# Antibody variants against a death-on-curing family toxin

The target was a death-on-curing family toxin from a type II toxin-antitoxin system of Bacteroidota. The site spanned several helices and the adjoining strands and loops, mixing nonpolar surface with charged and polar side chains.

Target sequence: MITLDEVLQLHEKSIRDYEGSLGVRDMNLPESAVVRPLQSFGGTEFYPTPFDKAAAIIESIVRNHPFIDGNKRTGFLAGFALLYRVGLLIAADQEMAYNFVIDIASSNISFEDIGLWPQQNTQPISL

Starting antibody Fv: VH: QVQLVQSGAEVKKPGASVKVSCKAFGYTFDDYFIHWVRQAPGQGLEWVGWIFPIFGFTNYAQKFQGRVTMTRDTSISTAYMELSRLRSDDTAVYYCARDKSEFTLIGVFDYWGQGTMVTVSS VL: DIQMTQSPSSVSASVGDRVTIACRASQSISNDLNWYQQRPGKAPQLLIYAASTLQSGVPSRFSGSGSGTDFTLTINSLQPEDFATYYCQQSEPSPYTFGGGTKLEIK

Co-folded model of the target and the binder:
């Protein structure tokens, strides 16, 4: 899975490598984003597949804006890392990935379709 | 201007290891996959593997699994490939190449280093 | 692993000629086929990606076509700088694999 410290490091790298302001709006927001994929009730996971987990963290970071800047890049890369760690590699062209993230940020895609995108745009790898 | 600059030629004995470097210029090194491709003298091209510098994630061709290690130092925009337990058929020019796609892997190699000749001889 | 077969292995041609190089994949790779040019002693250079899309800065005399398993690189009106070796490469799944190359020589 991905930790709060890892998400904060991705944010720092996103700002260092691109123009933008470093900072967290409310520490509860990135904390909530990293916990969301692991949520369950009565022993039943809300996000049972790796695709659902990736959708949860990507949406939480991209849509809820835990950081002042770099939420789109940080959100996408957090989802990337989560999927890689279970042997799933995002393999889509740059324009498709960009449009996917823009659709999330502008609320032009449902949560169900955020989960479908990695199902259609990942390939298995040996770790 | 995007440029990949590799370390110089190496001569090694069988059983040794070699570490080749690839320094990137003119783009955000962290965000693009780096591939390693080799070419034995008079032969075609063979993909060795990739590294994604922002995470240090790797994937190796099965032929090299267990003998190759790809690393990077993002503070100096440099990728490394180390090949161990060298044998004579590892003699080749080793290239680094950038994946064209930012953040994603599409396997299109748009910029190449100049190559590093590795010679393995007894 | 997907095997890539190029033909011919070499071709002799004159400046101004039209040259066609074929590449076949052992299974369908959709349009995930790239072409590279390698001049002697130099690194390969990307010519075409996604079967038919020219890389920025590549002259329009180069064109690519095909999908599925059968692909073609065409060079119209051959120039002196085009005498090189050409490689196709599939990028649908890893491991990424290359054709054996086609050496284009001056007649």
């Amino acid at each position: 899975m991905i930790t709060l410290d890892e998400v904060l490091q991705l944010h720092e790298k996103s700002i260092r490598d691109y123009e933008g302001s470093l900072g967290v709006r409310d520490m509860n927001l990135p904390e909530s984003a990293v916990v969301r994929p692991l949520q369950s009730f009565g022993g039943t996971e809300f996000y049972p597949t790796p695709f659902d987990k990736a959708a949860a963290i990507i949406e939480s970071i991209v849509r809820n804006h835990p950081f002042i800047d770099g939420n789109k890049r940080t959100g996408f890369l957090a989802g990337f890392a989560l999927l890689y760690r279970v042997g799933l590699l995002i393999a889509a062209d740059q324009e498709m990935a960009y449009n996917f993230v823009i659709d999330i940020a502008s609320s032009n895609i449902s949560f169900e379709d955020i989960g479908l995108w990695p199902q259609q745009n990942t390939q298995p790898i040996s770790l | 201007q995007v440029q990949l600059v590799q370390s110089g030629a190496e001569v090694k004995k069988p059983g040794a290891s070699v570490k080749v470097s690839c320094k990137a210029f003119g783009y955000t090194f962290d965000d693009y996959f780096i591939h390693w491709v080799r070419q034995a003298p008079g032969q075609g091209l063979e993909w060795v593997g990739w590294i994604f510098p922002i995470f240090g994630f790797t994937n190796y061709a099965q032929k090299f699994q267990g003998r190759v290690t790809m690393t990077r130092d993002t503070s100096i925009s440099t990728a490394y490939m180390e090949l161990s337990r060298l044998r004579s058929d590892d003699t080749a020019v080793y290239y680094c190449a950038r994946d064209k796609s930012e953040f994603t892997l599409i396997g299109v190699f748009d910029y190449w280093g100049q190559g590093t000749m590795v010679t393995v001889s007894s | 692993d997907i095997q890539m077969t190029q033909s011919p292995s070499s071709v002799s041609a004159s400046v101004g000629d039209r040259v066609t190089i074929a590449c076949r994949a052992s299974q369908s790779i959709s349009n995930d086929l790239n072409w590279y040019q390698q001049r002697p002693g130099k690194a390969p250079q990307l010519l075409i990606y996604a079967a038919s899309t020219l890389q920025s800065g590549v002259p329009s005399r180069f064109s690519g076509s095909g999908s599925g398993t059968d692909f073609t690189l065409t060079i119209n009106s051959l120039q002196p700088e085009d005498f090189a070796t050409y490689y196709c490469q599939q990028s649908e799944p890893s491991p990424y694999t290359f054709g054996g190359g086609t050496k284009l020589e001056i007649k």

All structures were modeled, so every binding effect is a prediction rather than a measurement. Numbering is sequential along each chain and follows no antibody scheme.

## The heavy-chain loops and the target helices

The first variant changed heavy-chain F to P at position 33 and E to D at position 102. Predicted binding was weaker than for the start, which remained the working design. Proline lost the ring's packing against target F80. The shorter acid kept hydrogen bonds to target Y18 and Q94 and gained a salt bridge to R73, but no longer packed against Q94. Lost packing may have outweighed the new charge pair.

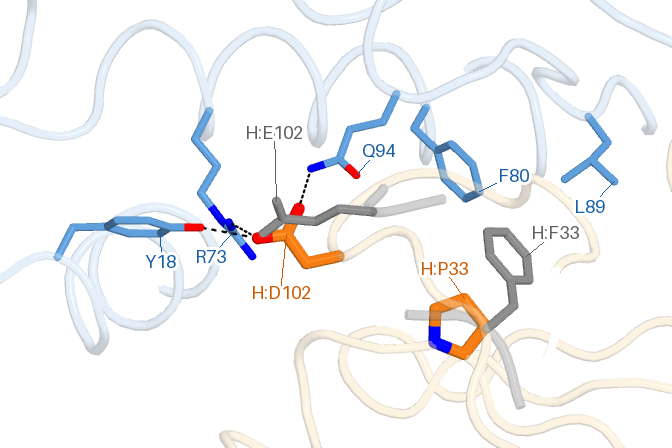
Heavy-chain F to P at 33 and E to D at 102, old side chains gray and new orange, with target Y18, R73, F80 and Q94 in blue. Only one of the repeated predictions is pictured each time, with dashes for its possible hydrogen bonds; only those that persist from model to model count as bonds in the text.

Heavy-chain D to H at position 31, with I to F at position 54, ranked about the same. Histidine rested against target Y18, removing a like-charge approach to D17 but giving up the R73 salt bridge and Y18 hydrogen bond. Phenylalanine kept target L10 and K13 and added L77. Gains and losses may have canceled.

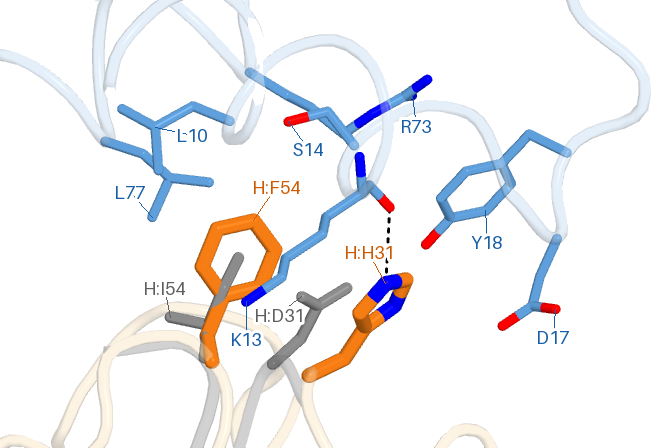
Heavy-chain D to H at 31 and I to F at 54, near target L10, D17, Y18 and R73.

Changing heavy-chain F to W at position 55 and F to Y at position 57 was predicted to weaken binding greatly. The original rings had together covered target L10, L77, F80, A81 and Y84. The variant could not be placed reliably, so its contacts offered no explanation.

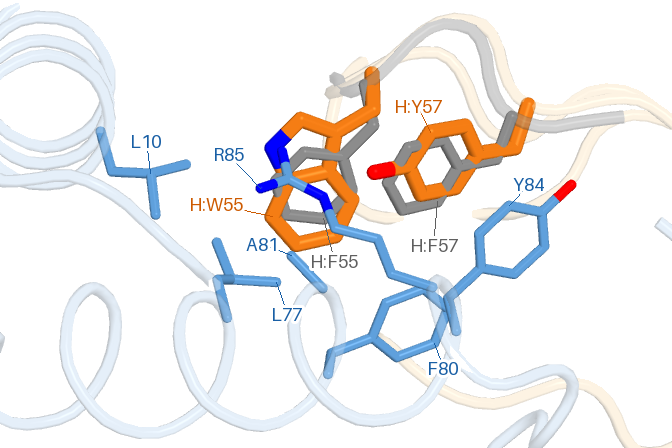
Heavy-chain F to W at 55 and F to Y at 57, with target L77, F80 and Y84.

Heavy-chain F to V at position 103, paired with light-chain P to S at position 93, ranked better and became the working design. Valine kept target F76 and L77 but lost R73, while serine, like proline, only grazed target Q123. Elsewhere, heavy-chain W50 gained target Y84, and heavy-chain I54 shifted from target L10 to L77. These changes did not clearly explain the gain.

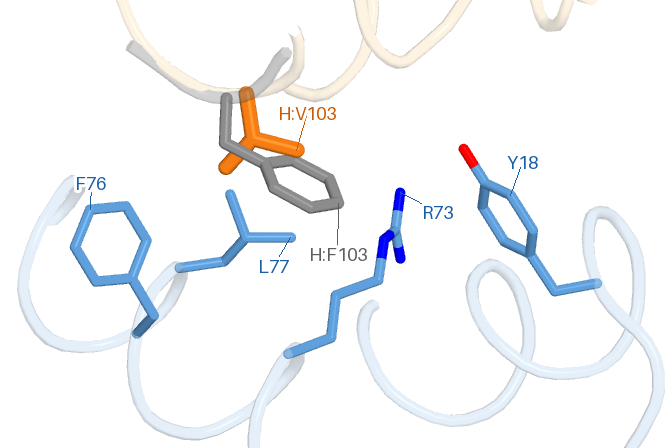
Heavy-chain F to V at 103, beside target R73, F76 and L77.

With heavy-chain F to I at position 55 and light-chain S to K at position 93, predicted binding was essentially unchanged. Isoleucine held target L10 and F80 but lost L77 and A81, suggesting that a smaller hydrophobic group could suffice. Lysine remained at the fringe of target Q123.

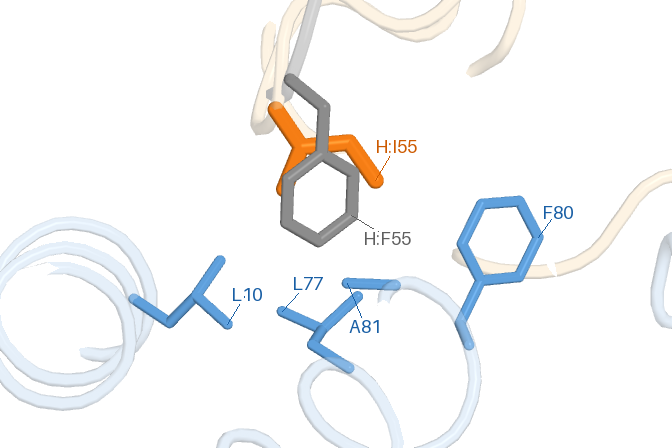
Heavy-chain F to I at 55, among target L10, L77, F80 and A81.

Heavy-chain F to W at position 55 and V to Y at position 103 came out about level by the score. Tryptophan lost target F80 but reached I2 and E6 and hydrogen-bonded to the L77 backbone. Tyrosine added packing against target R73. Since tryptophan was tolerated here, its earlier poor showing may have arisen from heavy-chain Y57 or from that pairing.

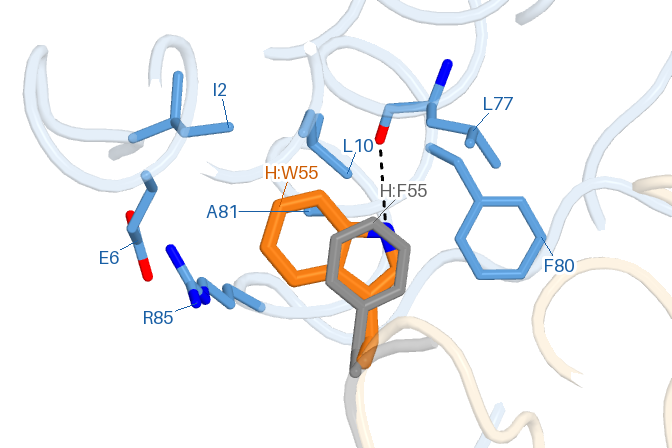
Heavy-chain F to W at 55, with target I2, E6, L10 and L77.

## The CDR3 loops and the helical face

Light-chain E to K at position 92 and S to L at position 94 left the ranking about the same. Position 92 lost its backbone hydrogen bond to target Q123, while leucine made one and packed against a residue that serine had only brushed. One attachment apparently replaced another.

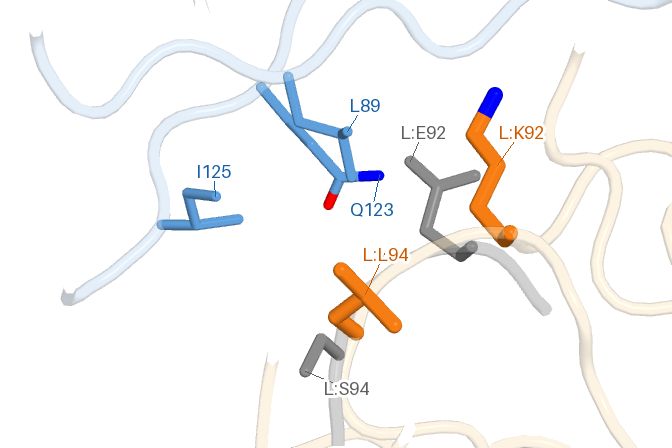
Light-chain E to K at 92 and S to L at 94, near target L89, Q123 and I125.

The next variant carried heavy-chain D to R at position 30 and F to A at position 55. It ranked far worse and had no dependable pose. Aspartate had formed a salt bridge with target K13, though close to the acidic D17. Reversing that charge while stripping most of a hydrophobic side chain from target L10, L77, F80 and A81 plausibly cost too much.

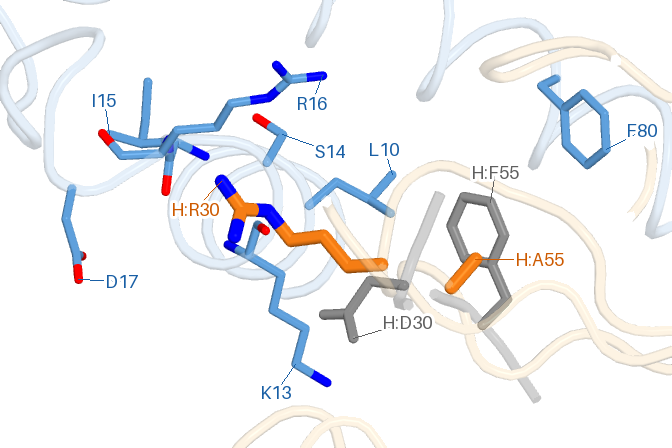
Heavy-chain D to R at 30 and F to A at 55, with target L10, K13, D17 and F80.

Heavy-chain S to D at position 101 came with light-chain S to F at position 94. Predicted binding was stronger, and both mutations entered the working design. Aspartate kept the hydrogen bond to the target Q94 backbone and added packing there, despite the like charge of D93 nearby. Phenylalanine turned a marginal contact into packing against target L89, Q123 and I125, a partly nonpolar patch that probably suited a broad ring.

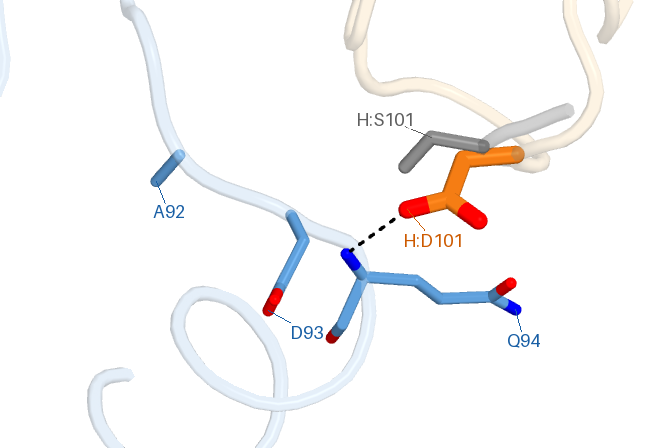
Heavy-chain S to D at 101, beside target A92, D93 and Q94.

Heavy-chain F to R at position 52, with T to I at position 58, was far inferior by the score. Arginine scarcely reached target L77 and F80, where the ring had packed, and heavy-chain F55 lost target L77, F80 and A81. Position 58 kept its backbone hydrogen bond to target Y84. A charge facing nonpolar surface was the likelier cause, although it was not tested alone.

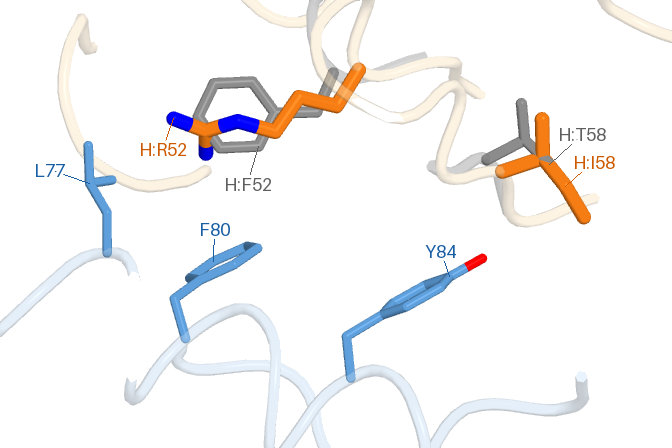
Heavy-chain F to R at 52 and T to I at 58, with target L77, F80 and Y84.

Mutating heavy-chain F to I at position 33 and L to Y at position 105 was predicted to weaken binding. Tyrosine engaged more surface than leucine had, lying against target L89, I90 and A91 and hydrogen-bonding to Q123. Isoleucine, however, lost target F80, as proline had, which suggested that the ring's reach mattered.

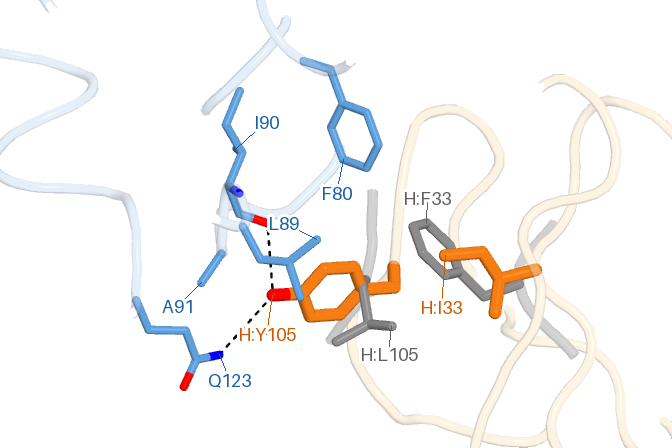
Heavy-chain F to I at 33 and L to Y at 105, near target F80, L89 and Q123.

Heavy-chain D to S at position 101, alongside light-chain F to D at position 94, ranked worse. Serine retained the hydrogen bond to the target Q94 backbone without the packing. The light-chain aspartate lost target L89 and only skimmed Q123 and I125, consistent with a small charged group suiting that patch poorly.

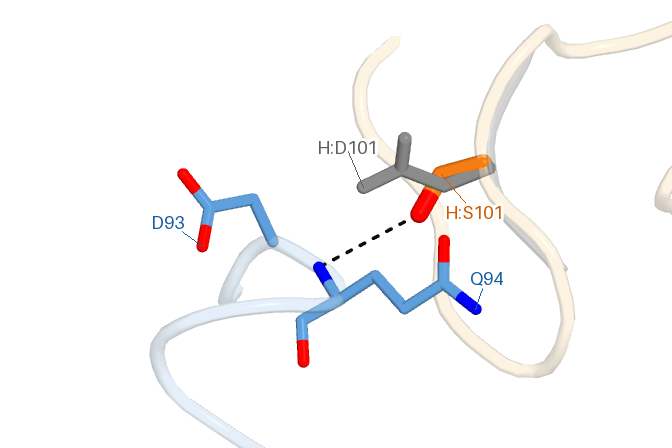
Heavy-chain D to S at 101, beside target D93 and Q94.

## Heavy-chain CDR1 and its neighboring loops

Heavy-chain D to H at position 31 was combined with V to F at position 103. Predicted binding was much stronger, and this became the working design. Histidine gave up the salt bridge to target R73 but removed the like charge near D17, packed against S14 and Y18, and hydrogen-bonded to the K13 backbone. Phenylalanine pressed against target R73 and L77, which valine by then hardly reached. Heavy-chain T28 also gained contacts with target R16 and D17. Neither H31 nor F103 of the heavy chain had shown an advantage earlier, so the benefit probably depended on context.

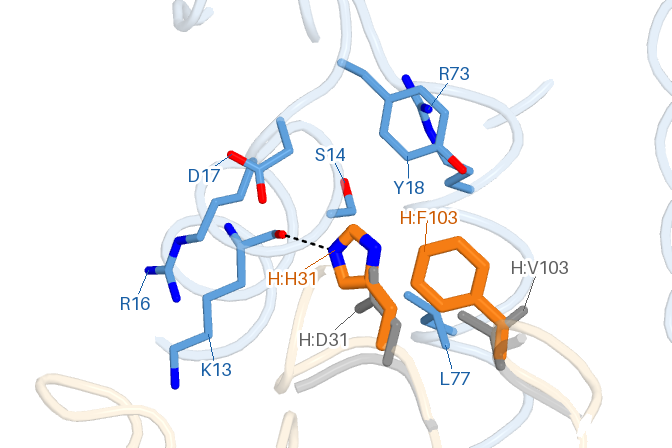
Heavy-chain D to H at 31 and V to F at 103, with target K13, D17, Y18, R73 and L77.

Heavy-chain F to D at position 33 and F to L at position 57 ranked far worse. No trustworthy pose emerged. Both rings had lain against target F80, with position 57 also covering A81 and Y84, so losing them and introducing a charge probably disrupted the nonpolar cluster.

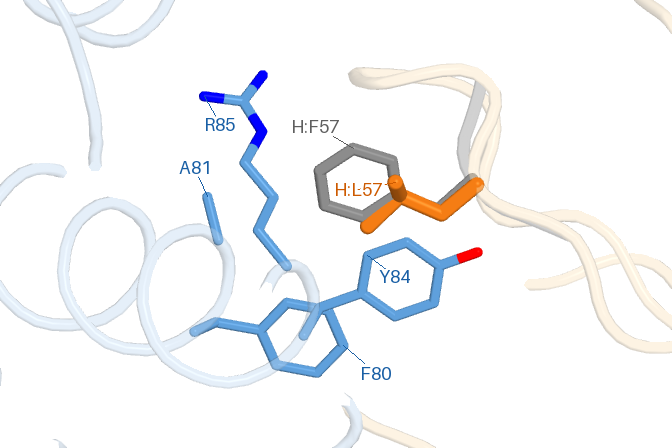
Heavy-chain F to L at 57, overlaid on the working design's pose, with target F80, A81 and Y84.

With heavy-chain F to L at position 55 and D to S at position 101, the ranking held about steady. Leucine kept target L10 and reached Q9 but left L77, F80 and A81. Serine again preserved the hydrogen bond to the target Q94 backbone. This hinted that light-chain position 94 had mattered more than heavy-chain position 101 in their paired changes.

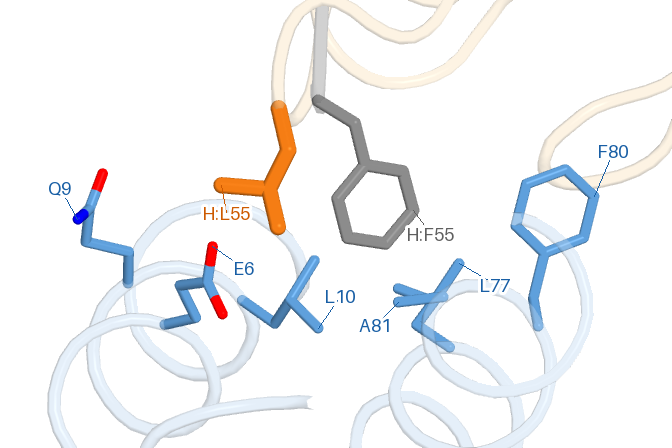
Heavy-chain F to L at 55, with target Q9, L10, L77 and F80.

## The whole interface

The best design carried heavy-chain H31 and D101 and light-chain S93 and F94, with heavy-chain position 103 back at its original phenylalanine. It ranked far better than the start, and its interface was predicted with confidence.

Final sequence: VH: QVQLVQSGAEVKKPGASVKVSCKAFGYTFDHYFIHWVRQAPGQGLEWVGWIFPIFGFTNYAQKFQGRVTMTRDTSISTAYMELSRLRSDDTAVYYCARDKDEFTLIGVFDYWGQGTMVTVSS VL: DIQMTQSPSSVSASVGDRVTIACRASQSISNDLNWYQQRPGKAPQLLIYAASTLQSGVPSRFSGSGSGTDFTLTINSLQPEDFATYYCQQSESFPYTFGGGTKLEIK

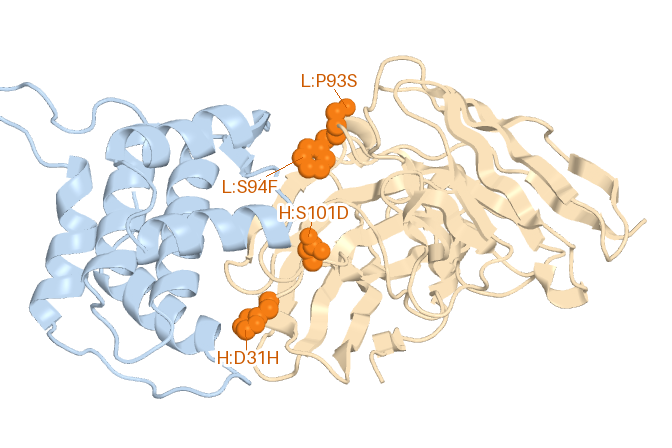
The final complex, with the target pale blue, the antibody pale orange and side chains that differ from the start as orange spheres.

The predictions favored an aromatic cluster, with heavy-chain F33, F52 and F57 covering target L77, F80, A81 and Y84. Heavy-chain position 55 accepted several sizable hydrophobic side chains, and position 103 accommodated valine or a ring, depending on its partners. Around this cluster, the favored design placed heavy-chain H31 near target D17 and Y18, hydrogen bonds from heavy-chain D101 and E102 to target Q94, and light-chain F94 against target L89, Q123 and I125.

Because mutations came in pairs, individual preferences remained inferences. The predictions argued against losing the ring at heavy-chain position 33, replacing heavy-chain F57, or pairing heavy-chain A55 with R30. They also disfavored charged side chains facing nonpolar surface at heavy-chain positions 33 and 52 and light-chain position 94.